# A minibinder against urease subunit beta

The target is the beta subunit of urease from Actinomycetes, or possibly one domain of it. Its site is a surface of short strands and loops, mixing aromatic side chains with polar groups. The starting design, a 92-residue minibinder, faced it with a four-stranded sheet and adjoining loops.

Target sequence: MTGVPLSPLVGPVGEVVVGAEPVVVATGDRPTARVRVENTSEWPVVITSHFHFFEANRRLRFDRAAAFGLHLDLPAGSSARFDPGETREVELVGYAGARALHGFNGLTNAVLGTGEELERQRAAAVARARAAGFLDVPTDDTPTDDTDR

Starting binder: GLAADVPARIYDDDGEAGPVLRYRKYPKKEAKRLAAALRAIAEALPGVKSVVVNVFPADNEVRPDDDPDQEYQIEVFAFMKDGETLPIQPVN

Modelled complex:
């Protein structure tokens, strides 16, 4: 079994550390979210399983902050389709492995941190997404006394 | 903890498969040609059980095939046989 040569028209598959043990997922559960998604586009939108959902097409309207660092909770390589005008809920799950999110629509381009670093990354990405016209939901929150039930 | 030697992107089912994303955007014909090359590379890797390659609209919109402005991205999943590590080496 020999290495596969890369062609000049195809960049490297990526830098991968060979011989290391598989990445051990932390003992805690990966984060999840359920978001309601409206496709405001005139075109069908298809999002693949491991596309960074936060960066999905700008005409999809959903709580983008809630989707940061998450992908569709679907078998790897499958996808979800959103027809024009459709609203549906989807289940999202956090990335495992190296958690390196580069490319997509260029809103992240980072290895995800934890704690405060992750929150800074999320906030910066939300600002970039809004500046670039990615539809979002209002984040106006009124924190007092709504929970007396 | 283990040494800082962390595998980058492709694991067996226990380690959570992740795509190798070609984040450059390509016209459809070029994207399909590159995807075929990437599939061949991934399928030839030792220990790979199966490969999924997706060519998808860079803006995620599904438009008519003859739209000259539509660009595509590529993602590749290489699923490993149980109990095997992915022995990927950079070329060049």
């Amino acid at each position: 079994m020999t290495g596969v040569p890369l062609s000049p028209l195809v960049g490297p598959v990526g830098e991968v550390v060979v011989g290391a043990e598989p990445v051990v997922v932390a003992t805690g559960d990966r984060p999840t979210a359920r978001v309601r998604v409206e496709n405001t586009s005139e075109w069908p939108v298809v999002i693949t399983s491991h596309f960074h959902f936060f960066e999905a097409n700008r005409r999809l309207r959903f709580d983008r902050a809630a989707a940061f660092g998450l992908h569709l909770d679907l078998p790897a390589g499958s996808s979800a389709r959103f027809d024009p005008g459709e609203t549906r809920e989807v289940e999202l799950v956090g990335y495992a492995g190296a958690r390196a999110l580069h490319g997509f629509n260029g809103l992240t381009n980072a290895v995800l941190g934890t704690g405060e670093e992750l929150e800074r990354q999320r906030a910066a990405a939300v600002a970039r997404a809004r500046a670039a016209g990615f539809l979002d939901v209002p984040t106006d929150d009124t924190p007092t006394d709504d929970t007396d039930r | 903890g283990l040494a800082a030697d962390v595998p980058a992107r492709i694991y067996d089912d226990d380690g959570e498969a992740g795509p190798v994303l070609r984040y450059r955007k390509y016209p459809k014909k070029e994207a399909k040609r590159l995807a075929a090359a990437l599939r061949a590379i991934a399928e030839a890797l030792p220990g790979v059980k199966s490969v999924v390659v997706n060519v998808f609209p860079a803006d995620n919109e599904v438009r008519p095939d003859d739209d000259p402005d539509q660009e595509y991205q590529i993602e590749v999943f290489a699923f490993m046989k149980d109990g095997e590590t992915l022995p990927i080496q950079p070329v060049n």

All structures and binding outcomes here are predictions, with no measured affinities behind them. A script chose the mutations, and each step was built on and compared with the current lead. Mutations always refer to the binder.

## The sheet and the loop after strand 3

Step 1 was A8I/V52L. A8, in strand 1, rested against target V16, and V52, in strand 3, grazed target G77. The pair was predicted to weaken binding, and the starting design remained the lead. L52 sat more firmly on G77, but I8 had no lasting contact, and binder N54 lost its hydrogen bond to the G77 backbone. The added bulk may have pushed the sheet out of position.

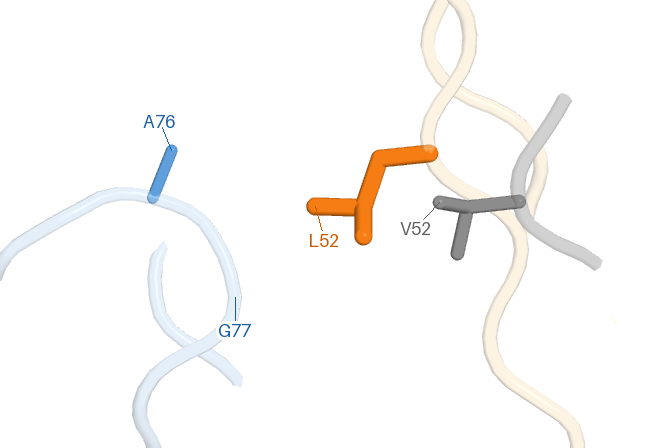
V52L near target A76 and G77, with the old side chain gray, the new one orange and target residues blue. Each close-up shows one of several predicted models, with close polar atoms joined by dashes; a bond that most other predictions lack is treated as absent in the text.

Step 2, P7R/N60Q, changed two loop residues. P7 had no regular contact, while N60 lay against target I47 and N57 and hydrogen-bonded to the V46 and N57 backbones. The computed call was favorable, and this became the current lead. Q60 kept both bonds and reached target F51, probably through its extra methylene, while R7 stayed off the target. The binder also resettled, letting its L21 meet target Y95 and L101 and pair with the A100 backbone.

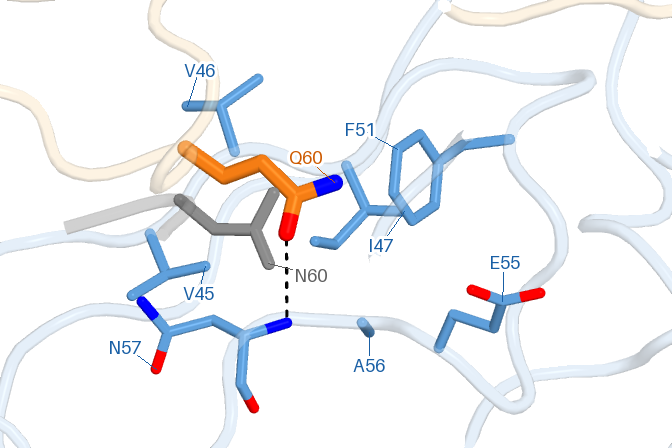
N60Q among target V46, I47, F51 and N57.

## Strand 4 and the approach to strand 2

In step 3, A17G/P19G/Q73M, both loop residues had only brushed target A98, and Q73, in strand 4, had hydrogen-bonded to the target F104 backbone. The variant was a keeper, predicted to bind better, and became the current lead. G19 formed backbone hydrogen bonds with target R99 and A100, M73 nestled against target F51 and F104, and G17 skimmed target H50. Glycine supplies the backbone NH and flexibility that proline lacks, and methionine suits aromatic neighbors, so either could have helped.

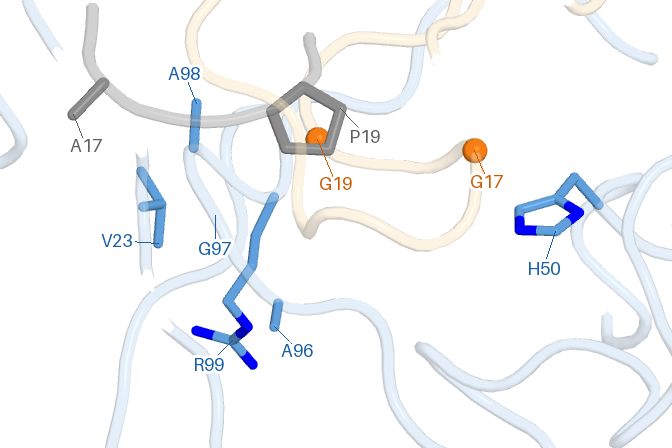
P19G and A17G near target H50, A98 and R99.

Step 4 was A4L/D12E/E75R. A4 had no regular contact, D12 grazed target T2, and E75, in strand 4, lay against and hydrogen-bonded to target T48. The predicted verdict was strongly unfavorable. The binder docked differently, with all three new residues making only glancing contacts. A longer, oppositely charged side chain at 75 plausibly disrupted the fit at T48.

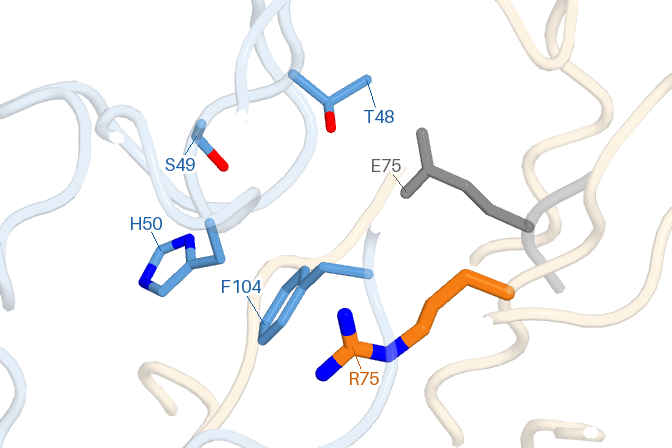
E75R beside target T48, S49, H50 and F104.

## The loops flanking the sheet

Step 5 was E16H/Q60V. E16 formed a salt bridge with target R30 and a backbone hydrogen bond to target H50, while Q60 held target V46, I47, F51 and N57. The computed call was a large loss. H16 kept only the H50 bond, V60 made just fleeting contacts, and G19 lost its backbone pairing. Short, branched valine probably could not reproduce glutamine's reach.

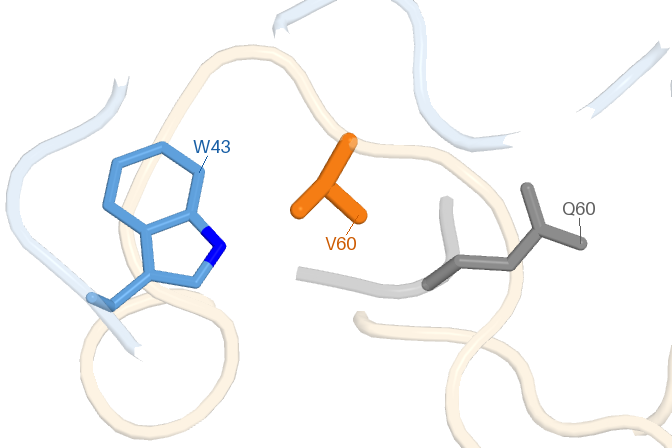
Q60V near target W43, with the old binder overlaid on the new pose.

Step 6, D12L/E16N/K25R, replaced the residues that grazed target T2, bridged to target R30 and hydrogen-bonded to target N105, respectively. It was expected to leave affinity about intact, and the lead stayed. L12 brushed target V18, R25 kept the N105 bond, and N16 only skimmed R30. The salt bridge therefore looked dispensable, which suggested Q60V as the costlier part of step 5.

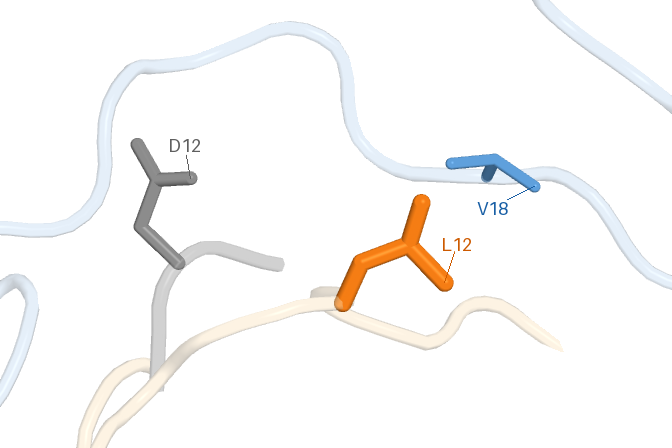
D12L near target V18, with the old binder overlaid.

Step 7, E16P/K25L/E61M, again changed the partners of target R30 and N105, along with E61, which lay against target W43 and hydrogen-bonded to target S41 and N57. It was predicted to weaken binding sharply. P16 and L25 left the target, M61 leaned on W43 and target R59 without hydrogen bonding, and G19 came unpaired. Stripping polar groups from three polar contacts at once likely explained the drop.

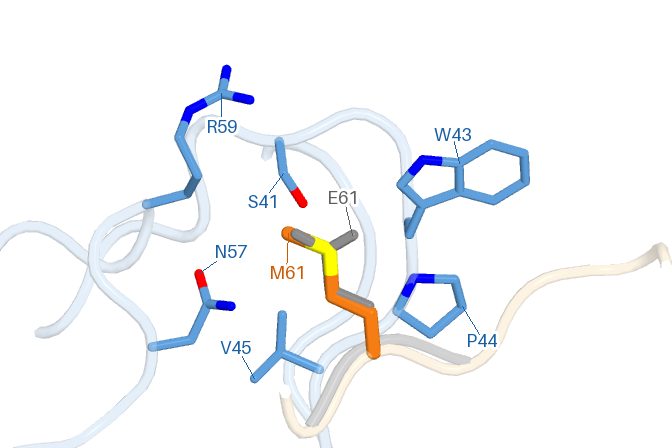
E61M among target S41, W43, N57 and R59.

Step 8 was E16L/R63M, at the bridge to target R30 and at a loop residue resting on target W43. The modelled effect on binding was unfavorable. M63 still covered W43, but L16 lost contact, and the hydrogen bonds from binder G19 and K25 disappeared. Since asparagine had been tolerated at 16, this spot may prefer a polar side chain.

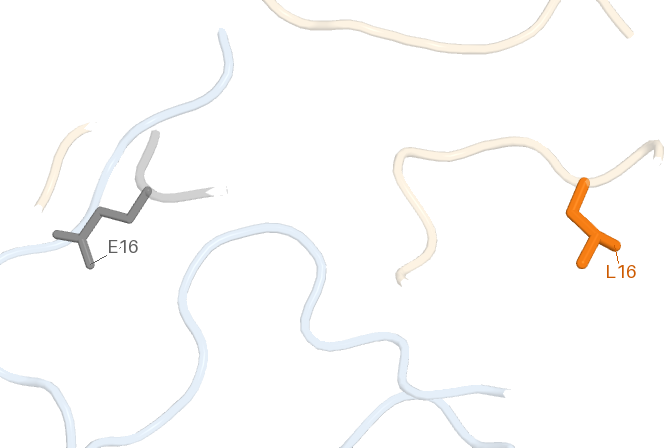
E16L with the old binder overlaid and no target residue close enough to draw.

In step 9, Y23L/E61D/P64E, Y23 of strand 2 had lain against target F51 and F104 and paired with the H102 and F104 backbones. E61 had bonded to target S41 and N57, and P64 had rested on target W43. The variant was dropped, with far worse predicted binding. L23 touched only target G103, the shorter D61 kept N57 but missed S41, and E64 left W43. Both sides of the interface seem to have loosened together.

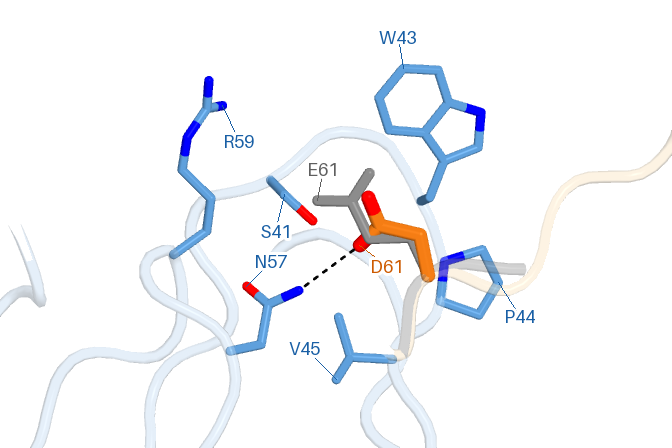
E61D among target S41, W43, N57 and R59.

## Strand 2 and the face of the sheet

Step 10 was L21N/R22L/K25R. L21 sat among target H50, Y95 and L101 and paired with the A100 and H102 backbones, R22 grazed H102, and K25 bonded to target N105. The predicted verdict was unfavorable. R25 kept its bond, but N21 and L22 had no lasting contact, and neighboring backbone pairing frayed. Polar asparagine was probably a poor substitute in leucine's largely hydrophobic niche.

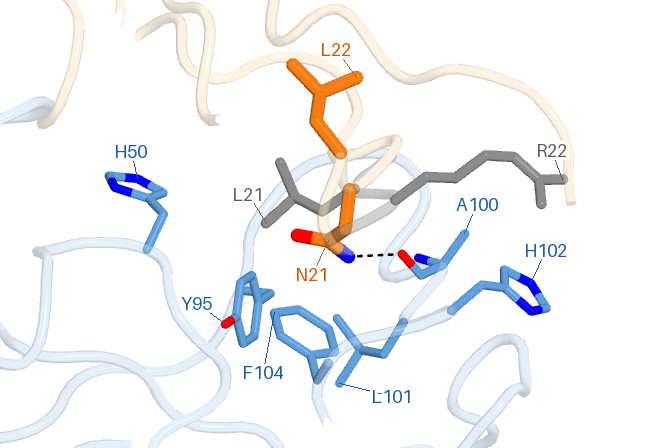
L21N and R22L near target H50, Y95, L101 and H102.

Step 11, E16F/Y23F, changed the partner of target R30 and the tyrosine against target F51 and F104. The computed call was a large loss. F16 moved to target A76, F23 merely brushed target H102, and G19 came unpaired. Another hydrophobic residue at 16 may have displaced the loop. The contacts did not explain why removing the tyrosine hydroxyl would matter.

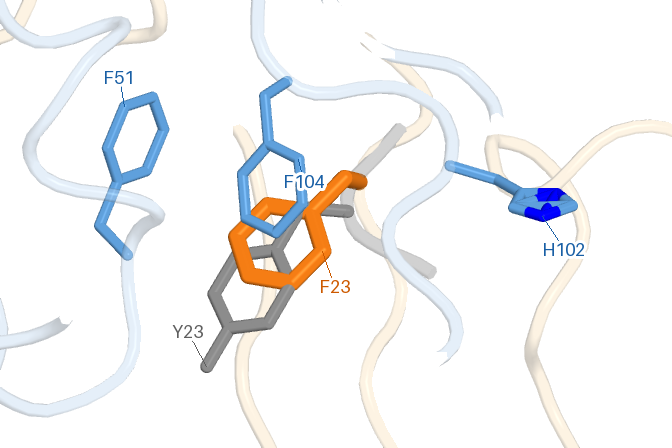
Y23F near target F51, H102 and F104, with the old binder overlaid.

Step 12 was I10V/F77A. I10, in strand 1, had no regular contact, while F77, in strand 4, covered target H50, A76 and G77. The pair was expected to lower affinity. V10 stayed off the target, and the new alanine reached only A76. Hydrogen bonds gained elsewhere as the binder moved apparently did not make up for the missing ring.

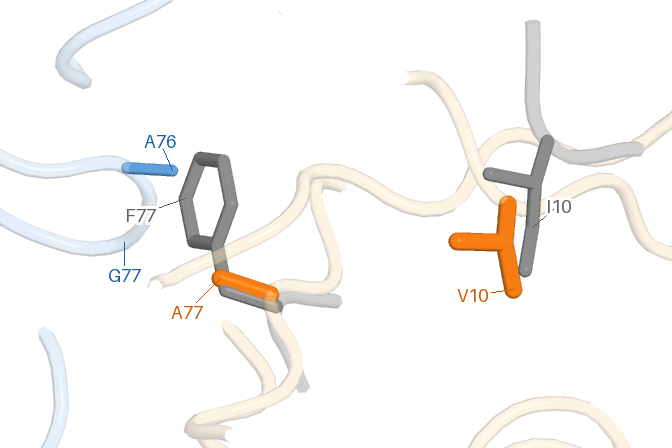
F77A and I10V, with target A76 and G77 drawn and the old binder overlaid.

Step 13, D5Y/V20A, changed a loop residue without regular contact and a strand 2 residue resting on target A100. It was predicted to leave binding about unchanged, and the lead stayed. Y5 found no partner, and A20 lightly touched target A98 and A100, so the valine side chain seemed to contribute little.

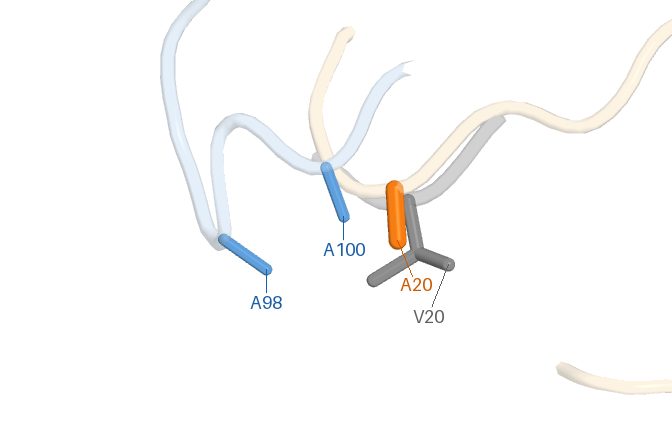
V20A beside target A98 and A100.

Step 14 was L21M/N54Q/E75M. L21 filled the niche at target H50, Y95 and L101, N54 bonded to the target G77 backbone, and E75 bonded to target T48. The computed call was unfavorable. In a different docking arrangement, M21 made a backbone bond to target N109, Q54 kept its bond and touched T48, and M75 lay against target H50 and F51. These contacts evidently did not replace those lost at 21 and 75.

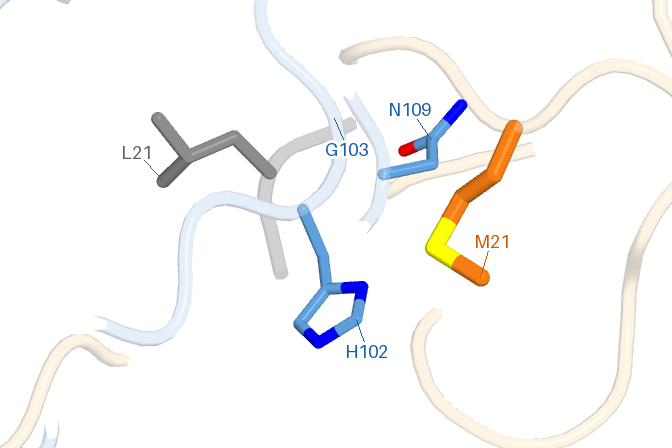
L21M near target H102, G103 and N109, with the old binder overlaid.

Step 15, L21Y/Y23W/F77Y, enlarged the two strand 2 residues paired with target A100, H102 and F104, plus the ring over target H50, A76 and G77. Predicted to bind worse, it was dropped. Y77 kept its contacts, but Y21 disengaged and W23 touched only target G103. The larger rings may have kept the backbones from pairing.

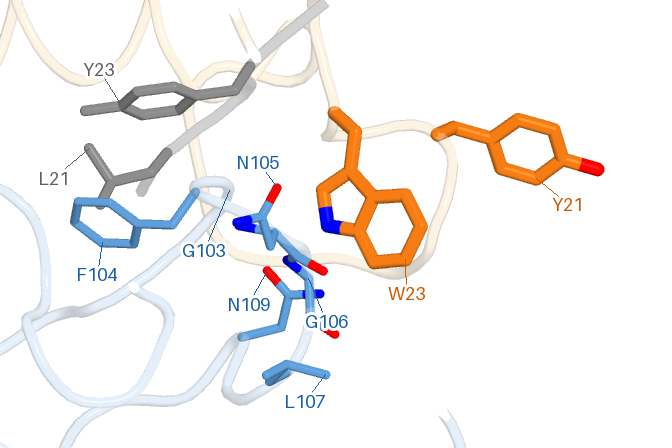
L21Y and Y23W near target G103, F104 and N105, with the old binder overlaid.

Step 16 was Y23Q/V91W, changing the tyrosine against target F51 and F104 and a terminal loop residue without regular contact. The predicted verdict was unfavorable. W91 found no steady partner. Q23 preserved the backbone pairing and F104 contact but lost F51, and G19 came unpaired. Backbone bonds at 23 thus seemed insufficient without the tyrosine side chain.

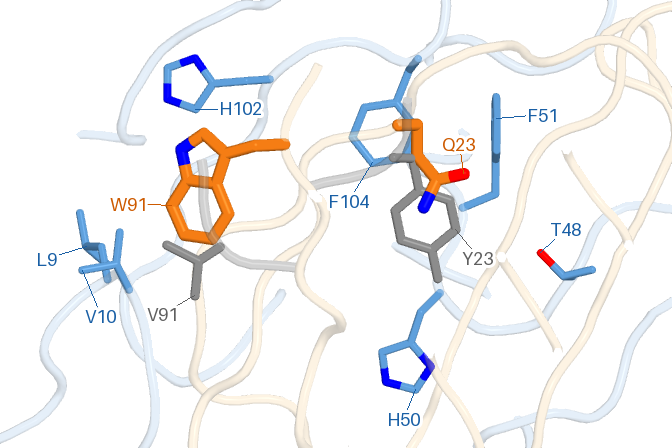
Y23Q and V91W, with target H50, F51, H102 and F104 among the residues drawn.

Step 17 was R22Q/Y23F/F56R. R22 grazed target H102, Y23 lay against target F51 and F104, and F56, in strand 3, covered target T48 and F51. The computed call was a large loss. Q22 lost contact, F23 touched only target G103, R56 kept only T48, and G19 again came unpaired. Losing two rings' contacts with F51 was a plausible cause, although no mutation was isolated.

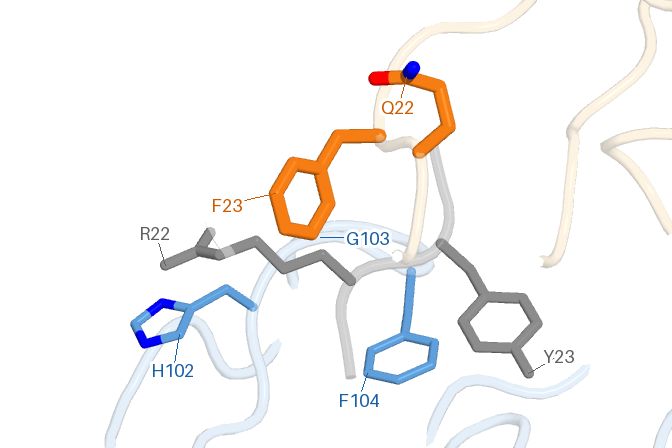
Y23F and R22Q near target H102, G103 and F104, with the old binder overlaid.

## The whole interface

The best design was the step 3 lead, carrying P7R/A17G/P19G/N60Q/Q73M. It was predicted to bind far better than the start, with a confidently modelled interface.

Final binder: GLAADVRARIYDDDGEGGGVLRYRKYPKKEAKRLAAALRAIAEALPGVKSVVVNVFPADQEVRPDDDPDQEYMIEVFAFMKDGETLPIQPVN

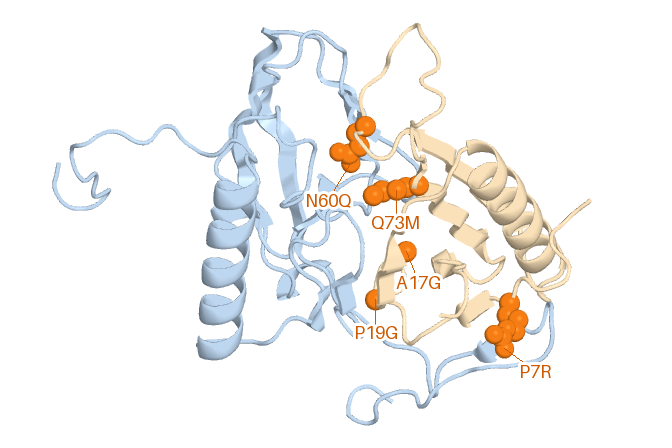
The final complex, with the target pale blue, the binder pale orange and side chains that differ from the start as orange spheres.

## What this target wants

The predictions favor backbone pairing between binder residues 19–23 and target R99–F104, with glycine at 19, leucine at 21 and tyrosine at 23. They also favor hydrophobic cover for target F51 and F104 from F56 and M73, and an aromatic ring at 77 over target H50, A76 and G77.

On the polar side, they favor glutamine at 60 reaching target I47 and F51, glutamate at 61 for target S41 and N57, and glutamate at 75 for target T48. Lysine or arginine at 25 can serve target N105, while binder 63 and 64 rest on target W43. Positions 5, 12 and 20 appeared tolerant.

Because mutations came in groups, individual effects remain inferences. Even so, the predictions argue against nonpolar residues at 16, valine at 60, arginine at 56 or 75, and any of the tested replacements for L21 or Y23.